# Shaping a nanobody against a blue copper protein-like target

A tyrosine lies exposed on a strand of the target, a blue copper protein-like sequence from the Caryophyllales, offering its broad ring to a nanobody. Every structure and binding effect described here is calculated, with none measured.

Target: MNKKLSTIAISYITILIYLGYAQVISSKVYTVGDNHGWGPGNDYSKWAKGKTFYKGDILVFHYAEGYSVDEVDAKRFKKCDSTYSLYSATDGNSSITLKKSGVHYFIGGLFNECSQGMNLTLTVN

Starting nanobody, numbered sequentially along the chain: QVQLVESGGGLVQPGGSLRLSCAASGFIYSIKVMYWVRQAPGKGPEWLSHMTVETGSTKYTDSVKGRFTISRDNAKNTLYLQMNSLKPDDTAVYYCVATVATGYYIKYWGQGTQVTVSS

This is the structural model for those sequences.
């Protein structure tokens, strides 16, 4: 009785540990804007609708020459200001891992592109 | 802090050439990308070219490809823009911009240098 219970309990604990590890290492990759990519004149709130984001998920941005992707705070997002950012890239193909829960703000371009729709807000659970 | 100082602007005839310089000083080892941007009278600003410092990779806007060349002298920490076959439409203030990464990403702008293309 006790030996069989101990063996079953150890196996159950081992299964729970593996399920926990599988859950922790699982992440999704999202291509921002899908086939449209990252650029002015698009509606990224529509793209984000119906998606659920978790820590460890990866955003991939594809964009043309002269554009950028910057992660900024709420204050700078409202102003389309990329002067000071948490992340900045101009390489045309950028991957950003979502490391913190809460609201994340992304803007593009050096100038008016952000105001022309090159911006994204999303919430990470 | 990074400071950027542009020079080499001036008056030139159509078809002429100029070389702009941007001398960088301060915490220059954290510069990741350097850019040339211009703003013509009555127009919005325009990205022209940039260079990724680590790789030397360069990109250009279509209107300057084949006429303008971005380069950098790492020993002098100076970015250059060689401008050939200049046109009146190239008349603008030219700015040097650098993205610096020291935990956060900060963009520093120079004060600009005037280029005037006129006969």
């Amino acid at each position: 009785m006790n030996k069989k219970l101990s063996t079953i309990a150890i196996s159950y604990i081992t299964i729970l540990i593996y399920l926990g590890y599988a859950q922790v290492i699982s992440s999704k990759v999202y291509t921002v804007g899908d086939n449209h990519g990252w650029g002015p004149g698009n509606d990224y709130s529509k793209w984000a609708k119906g998606k659920t984001f978790y820590k460890g998920d990866i955003l991939v941005f594809h964009y043309a020459e002269g554009y950028s992707v910057d992660e900024v705070d709420a204050k700078r997002f409202k102003k389309c200001d990329s002067t000071y950012s948490l992340y900045s890239a101009t390489d045309g193909n950028s991957s950003i891992t979502l490391k913190k829960s809460g609201v994340h703000y992304f803007i593009g371009g050096l100038f008016n592109e952000c105001s022309q729709g090159m911006n994204l807000t999303l919430t990470v659970n | 802090q990074v400071q950027l100082v542009e020079s080499g602007g001036g008056l030139v005839q159509p078809g002429g050439s100029l070389r702009l310089s941007c001398a960088a000083s301060g915490f220059i080892y954290s510069i990741k990308v350097m850019y040339w941007v211009r703003q013509a009278p009555g127009k919005g600003p325009e990205w022209l070219s940039h260079m990724t410092v680590e790789t030397g990779s360069t990109k250009y806007t279509d209107s300057v490809k084949g006429r303008f060349t971005i380069s950098r002298d790492n020993a002098k920490n100076t970015l250059y823009l060689q401008m050939n076959s200049l046109k009146p439409d190239d008349t603008a203030v030219y700015y040097c911009v650098a993205t610096v990464a020291t935990g956060y990403y900060i963009k520093y702008w120079g004060q600009g240098t005037q280029v005037t293309v006129s006969s």

That tyrosine is Y84, and the binder's CDR3 runs beside it from Y104 to K107. Framework residues V37, P45 and W109 gather around the target's F111, while W47 rests on its E65 and G66.

## Y35Q, T52N and I106V

What happens when all three CDRs change at once? The binder's Y35 leans on target T90 and L110, T52 has no lasting partner, and I106 meets target Y84.

The candidate is a better predicted binder and becomes the parent, the design on which further swaps are made. Q35 only grazes L110, N52 stays free and V106 keeps Y84. These contacts do not explain the gain, and no single swap can claim it.

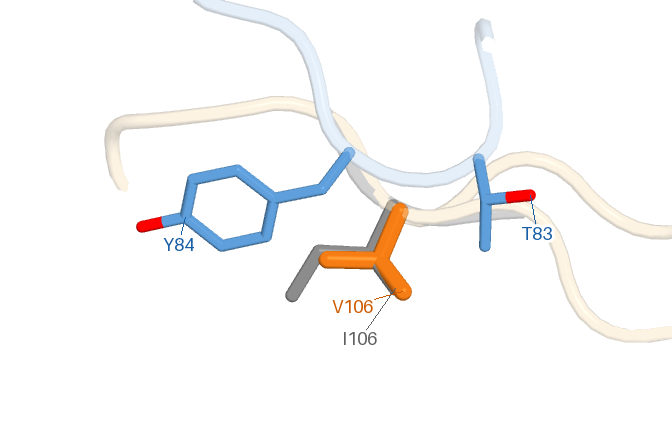
I106V beside target T83 and Y84, with the old side chain gray, the new one orange and target residues blue. Here and below, any dashes link polar atoms that lie close in one sampled model; the text goes by what most predictions agree on, which may be fewer bonds.

## Y29F and T99I

Does it matter if two peripheral hydroxyls go? The binder's Y29, in CDR1, makes no regular contact, and T99, in CDR3, just brushes target S88.

The pair is predicted to impair binding greatly. F29 remains free and I99 skims S88 and T90, but the binder's K107 loses its hydrogen bonds to target S82 and S88 and its contact with L110. The bulkier isoleucine may disturb the lysine's seat.

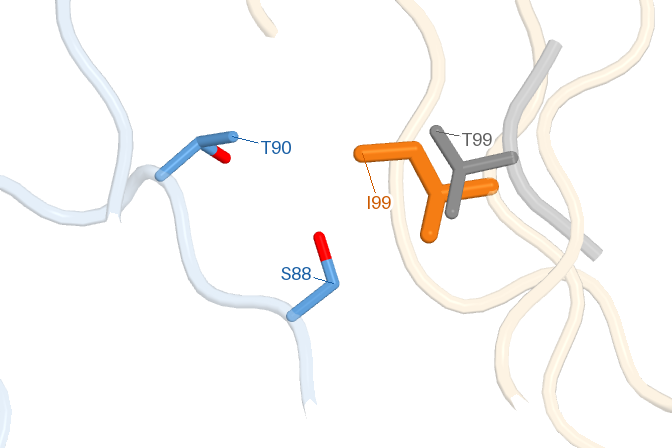
T99I near target S88 and T90.

## Y104S, Y105N and K107R

How does CDR3 fare with two small polar residues and an arginine? Y104 covers target Y84 and L86, while Y105 lies across L86, Y87 and S88 and pairs backbones with S85. K107 forms a salt bridge with target D70, hydrogen-bonds to S82, T83 and S88, and touches L110.

This is a far poorer predicted binder, with no reliable placement on the target. Losing both rings is a plausible cause, though the swaps are not separated here.

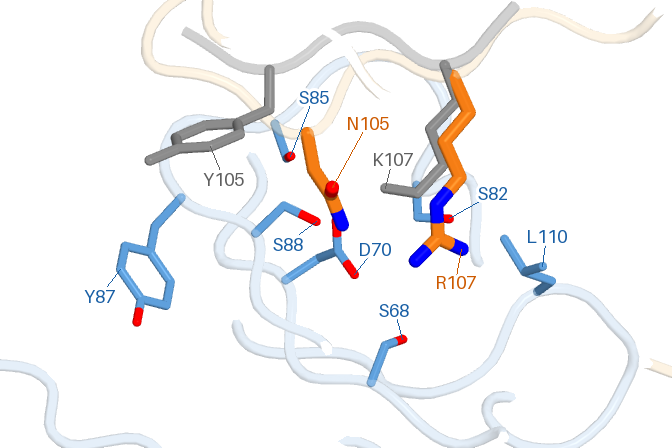
K107R and Y105N overlaid on the parent's pose, with target D70, S85, Y87 and S88.

## I28T

Can a CDR1 isoleucine with no steady hold on the target influence binding?

Threonine here is predicted to be harmful. It also stays off the target, and the binder's K59 even gains a hydrogen bond to the backbone of target D91, so the contacts leave the loss unexplained.

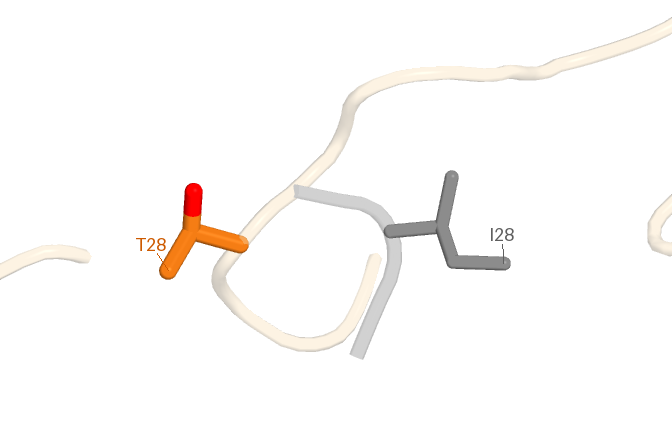
I28T, with the parent overlaid on the new pose and no target residue near enough to draw.

## V33S and K59E

What follows from a charge reversal in CDR2 and a serine in CDR1? The binder's K59 rests against target E65, and V33 lightly touches T90.

The swaps are predicted to destabilize the complex severely. S33 loses touch with T90, although the binder's H50 gains a hydrogen bond to it. E59 puts one carboxylate beside another at E65, making repulsion the likely trouble.

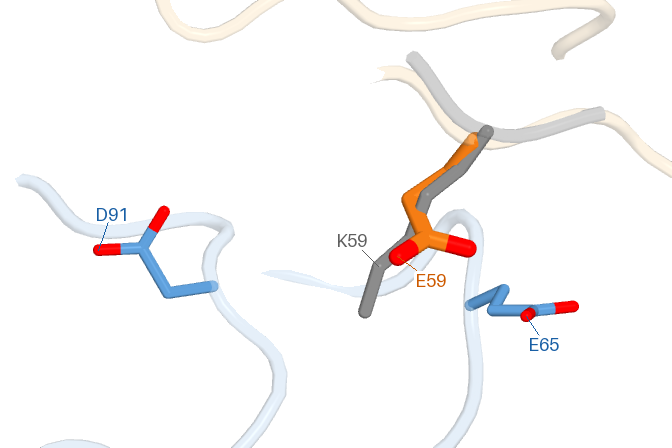
K59E with target E65 and D91.

## Y105M

Can flexible methionine stand in for the CDR3 ring that spans target L86, Y87 and S88?

The swap is predicted to be very harmful. M105 keeps the backbone pairing with S85 and adds another hydrogen bond there, but lets go of L86. A thin chain probably covers this strand less well than a flat ring.

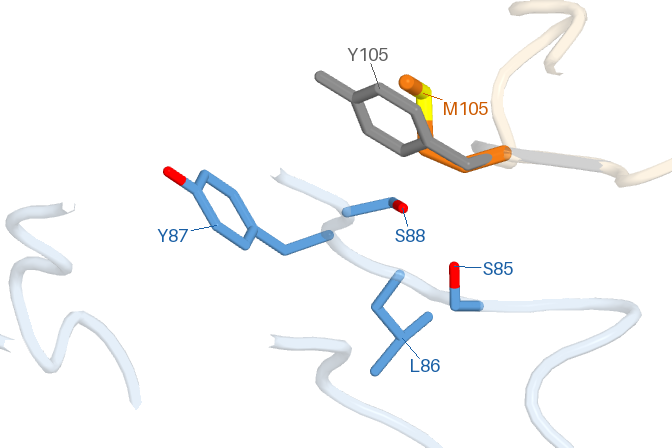
Y105M along target S85, L86, Y87 and S88.

## Y105L

And how does branched leucine do in the same tyrosine's place over target L86 to S88?

It gives a much poorer predicted binder, whose position on the target is uncertain. Hydrophobicity alone seems insufficient here.

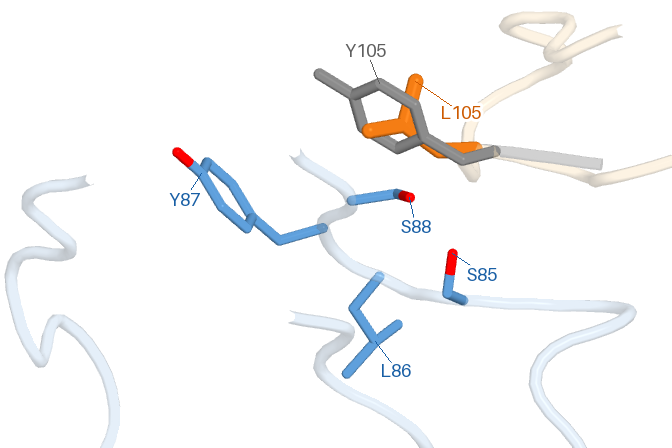
Y105L with target S85, L86, Y87 and S88.

## Y104V and Y105N

What if valine replaces the ring on target Y84 and L86, and asparagine the ring on L86 to S88?

Together they are predicted to impair binding sharply, and no dependable arrangement emerges. Valine preserves nonpolar character, but the two short side chains presumably leave too much of the strand bare.

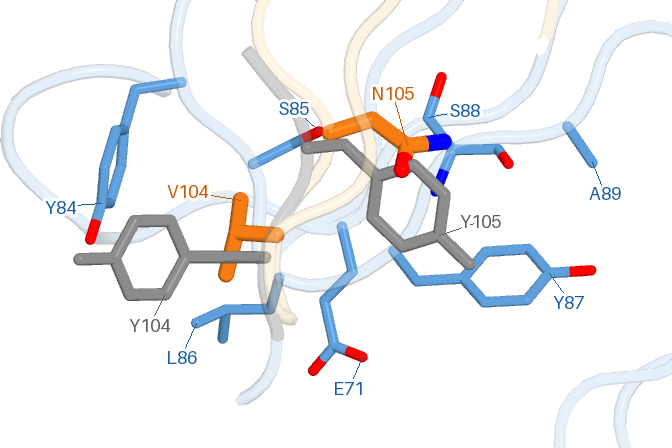
Y105N and Y104V overlaid on the parent's pose, along target Y84 to A89.

## Y104T

With Y105 intact, how much depends on the binder's Y104 covering target Y84 and L86?

This swap alone is predicted to destabilize the complex greatly, leaving no trustworthy binding geometry. Threonine has a hydroxyl and suits strands, so the missing ingredient is probably the ring's reach and area.

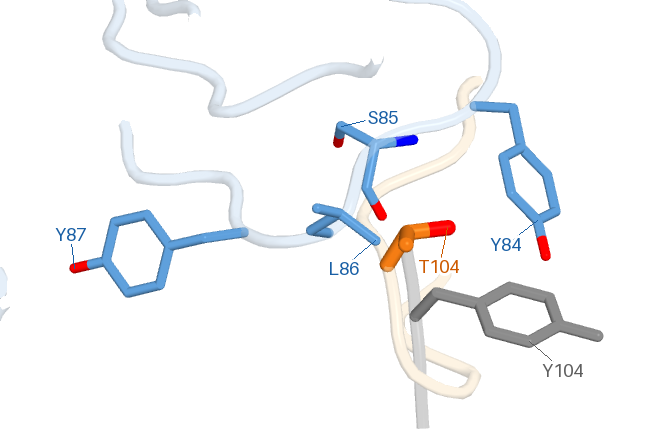
Y104T overlaid on the parent's pose, with target Y84, S85, L86 and Y87.

## Y105E and V106Q

How do longer polar side chains suit CDR3, where Y105 lies over target L86 to S88 and V106 against Y84?

The candidate is a far poorer predicted binder and cannot be placed with confidence. Burying a charge and an amide against this largely nonpolar patch is likely costly.

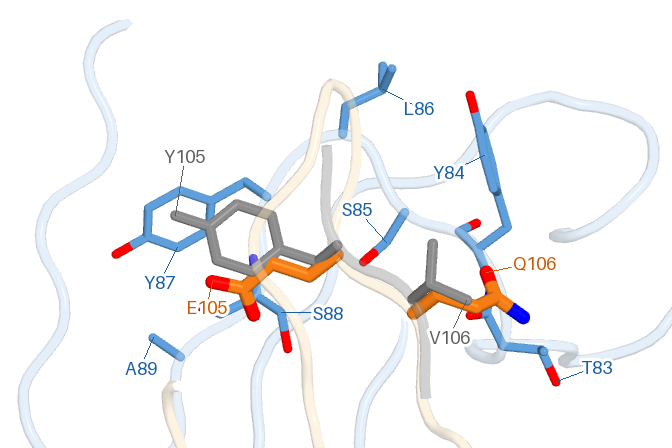
Y105E and V106Q overlaid on the parent's pose, along target T83 to A89.

## Y105F and V106L

What about conservative swaps at those positions, removing the hydroxyl from the ring on L86 to S88 and enlarging the side chain on Y84?

They are predicted to impair binding, though less than the other changes at 105 so far. F105 and L106 keep the same partners, so the contacts offer no explanation. Either the lost hydroxyl or the added bulk could be responsible.

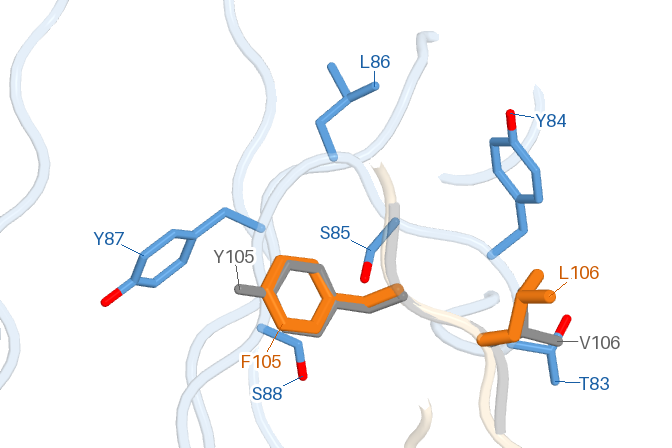
Y105F and V106L along target T83 to S88.

## V33D and K107R

What do an acid in CDR1 and a larger base in CDR3 bring? V33 only brushes target T90, while K107 bridges to D70 amid S82, T83, S88 and L110.

The pair is predicted to improve binding, and this candidate becomes the parent. D33 hydrogen-bonds to T90, as does the binder's H50. R107 keeps the lysine's contacts and adds a further hydrogen bond to S82. A carboxylate and a guanidinium both suit hydroxyl partners, so either swap may contribute.

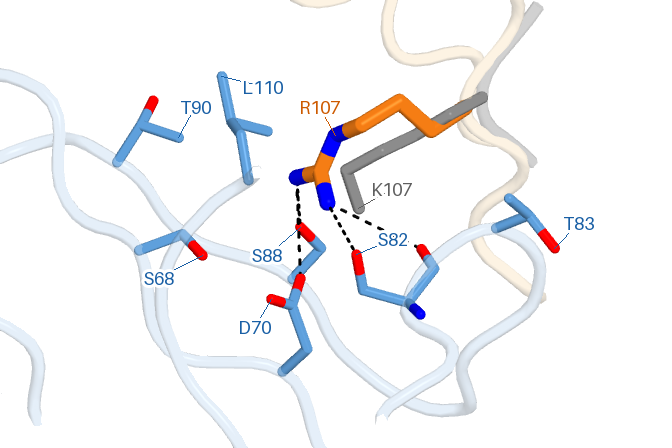
K107R among target D70, S82, T83, S88 and L110.

## K59R and Y105H

Do swaps within a chemical family register? The binder's K59, against target E65, stays basic, and Y105, across L86 to S88, stays aromatic.

The combination is predicted to be very harmful. The binder shifts, R59 only skims E65, T90 and D91, and H105 holds S85 but leaves L86 to S88. R107 also loses a hydrogen bond to S82 and its contact with L110. Histidine may be too small and polar, though R59 could share the blame.

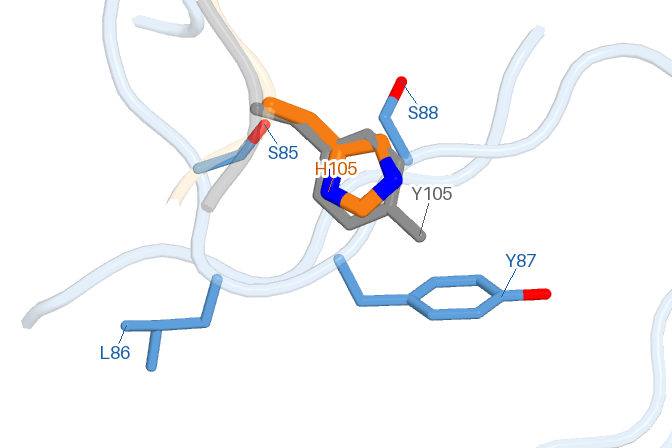
Y105H with target S85, L86, Y87 and S88.

## A101I

What comes of enlarging a CDR3 alanine that has no persistent target contact?

Isoleucine is predicted to stabilize the complex and is carried into the new parent. I101 has no steady partner either, but the binder's Y105 gains a second hydrogen bond with target S85. The branched side chain might help shape the loop, an indirect effect that the contacts cannot establish.

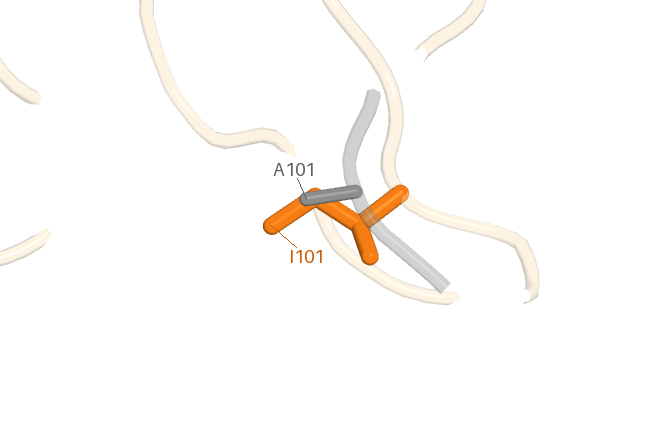
A101I, with no target residue near enough to draw.

## K32Q, Y105H and R107Y

What if two positive charges go and histidine takes position 105? In CDR1, K32 grazes target S88, A89 and T90. Y105 covers L86 to S88, and R107 bridges to D70 while bonding to S82, T83 and S88.

The result is a much poorer predicted binder with no credible docked position. Tyrosine cannot supply the salt bridge, and histidine probably covers the strand less well, but their shares are unknown.

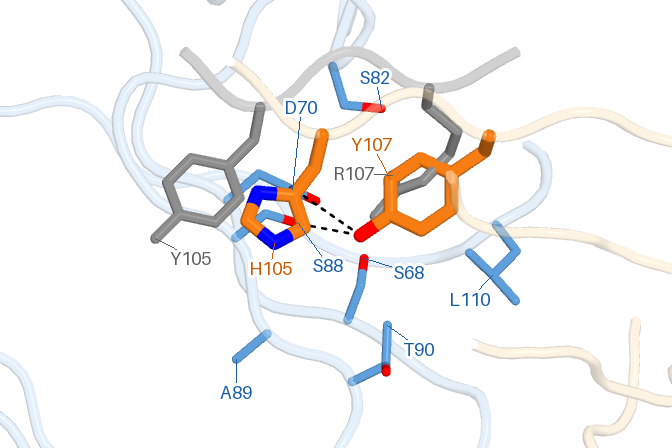
R107Y and Y105H, with target D70, S82, S88 and L110.

## The resulting design

The best design carries V33D, Y35Q, T52N, A101I, I106V and K107R, and is a far better predicted binder than the start.

Final sequence: QVQLVESGGGLVQPGGSLRLSCAASGFIYSIKDMQWVRQAPGKGPEWLSHMNVETGSTKYTDSVKGRFTISRDNAKNTLYLQMNSLKPDDTAVYYCVATVITGYYVRYWGQGTQVTVSS

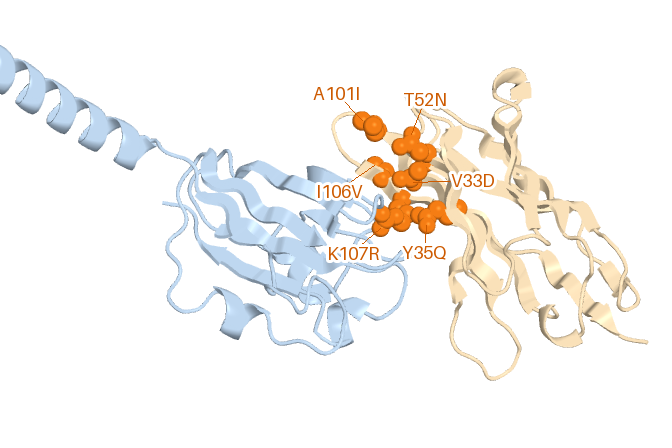
The final complex, with the target pale blue, the binder pale orange and side chains that differ from the start as orange spheres.

## What this target wants

The predictions favor tyrosines at binder positions 104 and 105, covering the target strand from Y84 to S88, with a compact nonpolar residue at 106 against Y84. They favor a positive charge at 107 facing target D70, with arginine there in the best design, and hydrogen-bonding partners for target T90, such as D33 and H50. The nonpolar framework residues V37, P45, W47 and W109 also sit in the interface, though no swap tests them.

The predictions argue against smaller or nonaromatic residues at 104 and 105 and, less directly, against an acid at 59 beside target E65 or extra bulk at 99. Away from direct contact, they prefer isoleucine to threonine at 28 and to alanine at 101.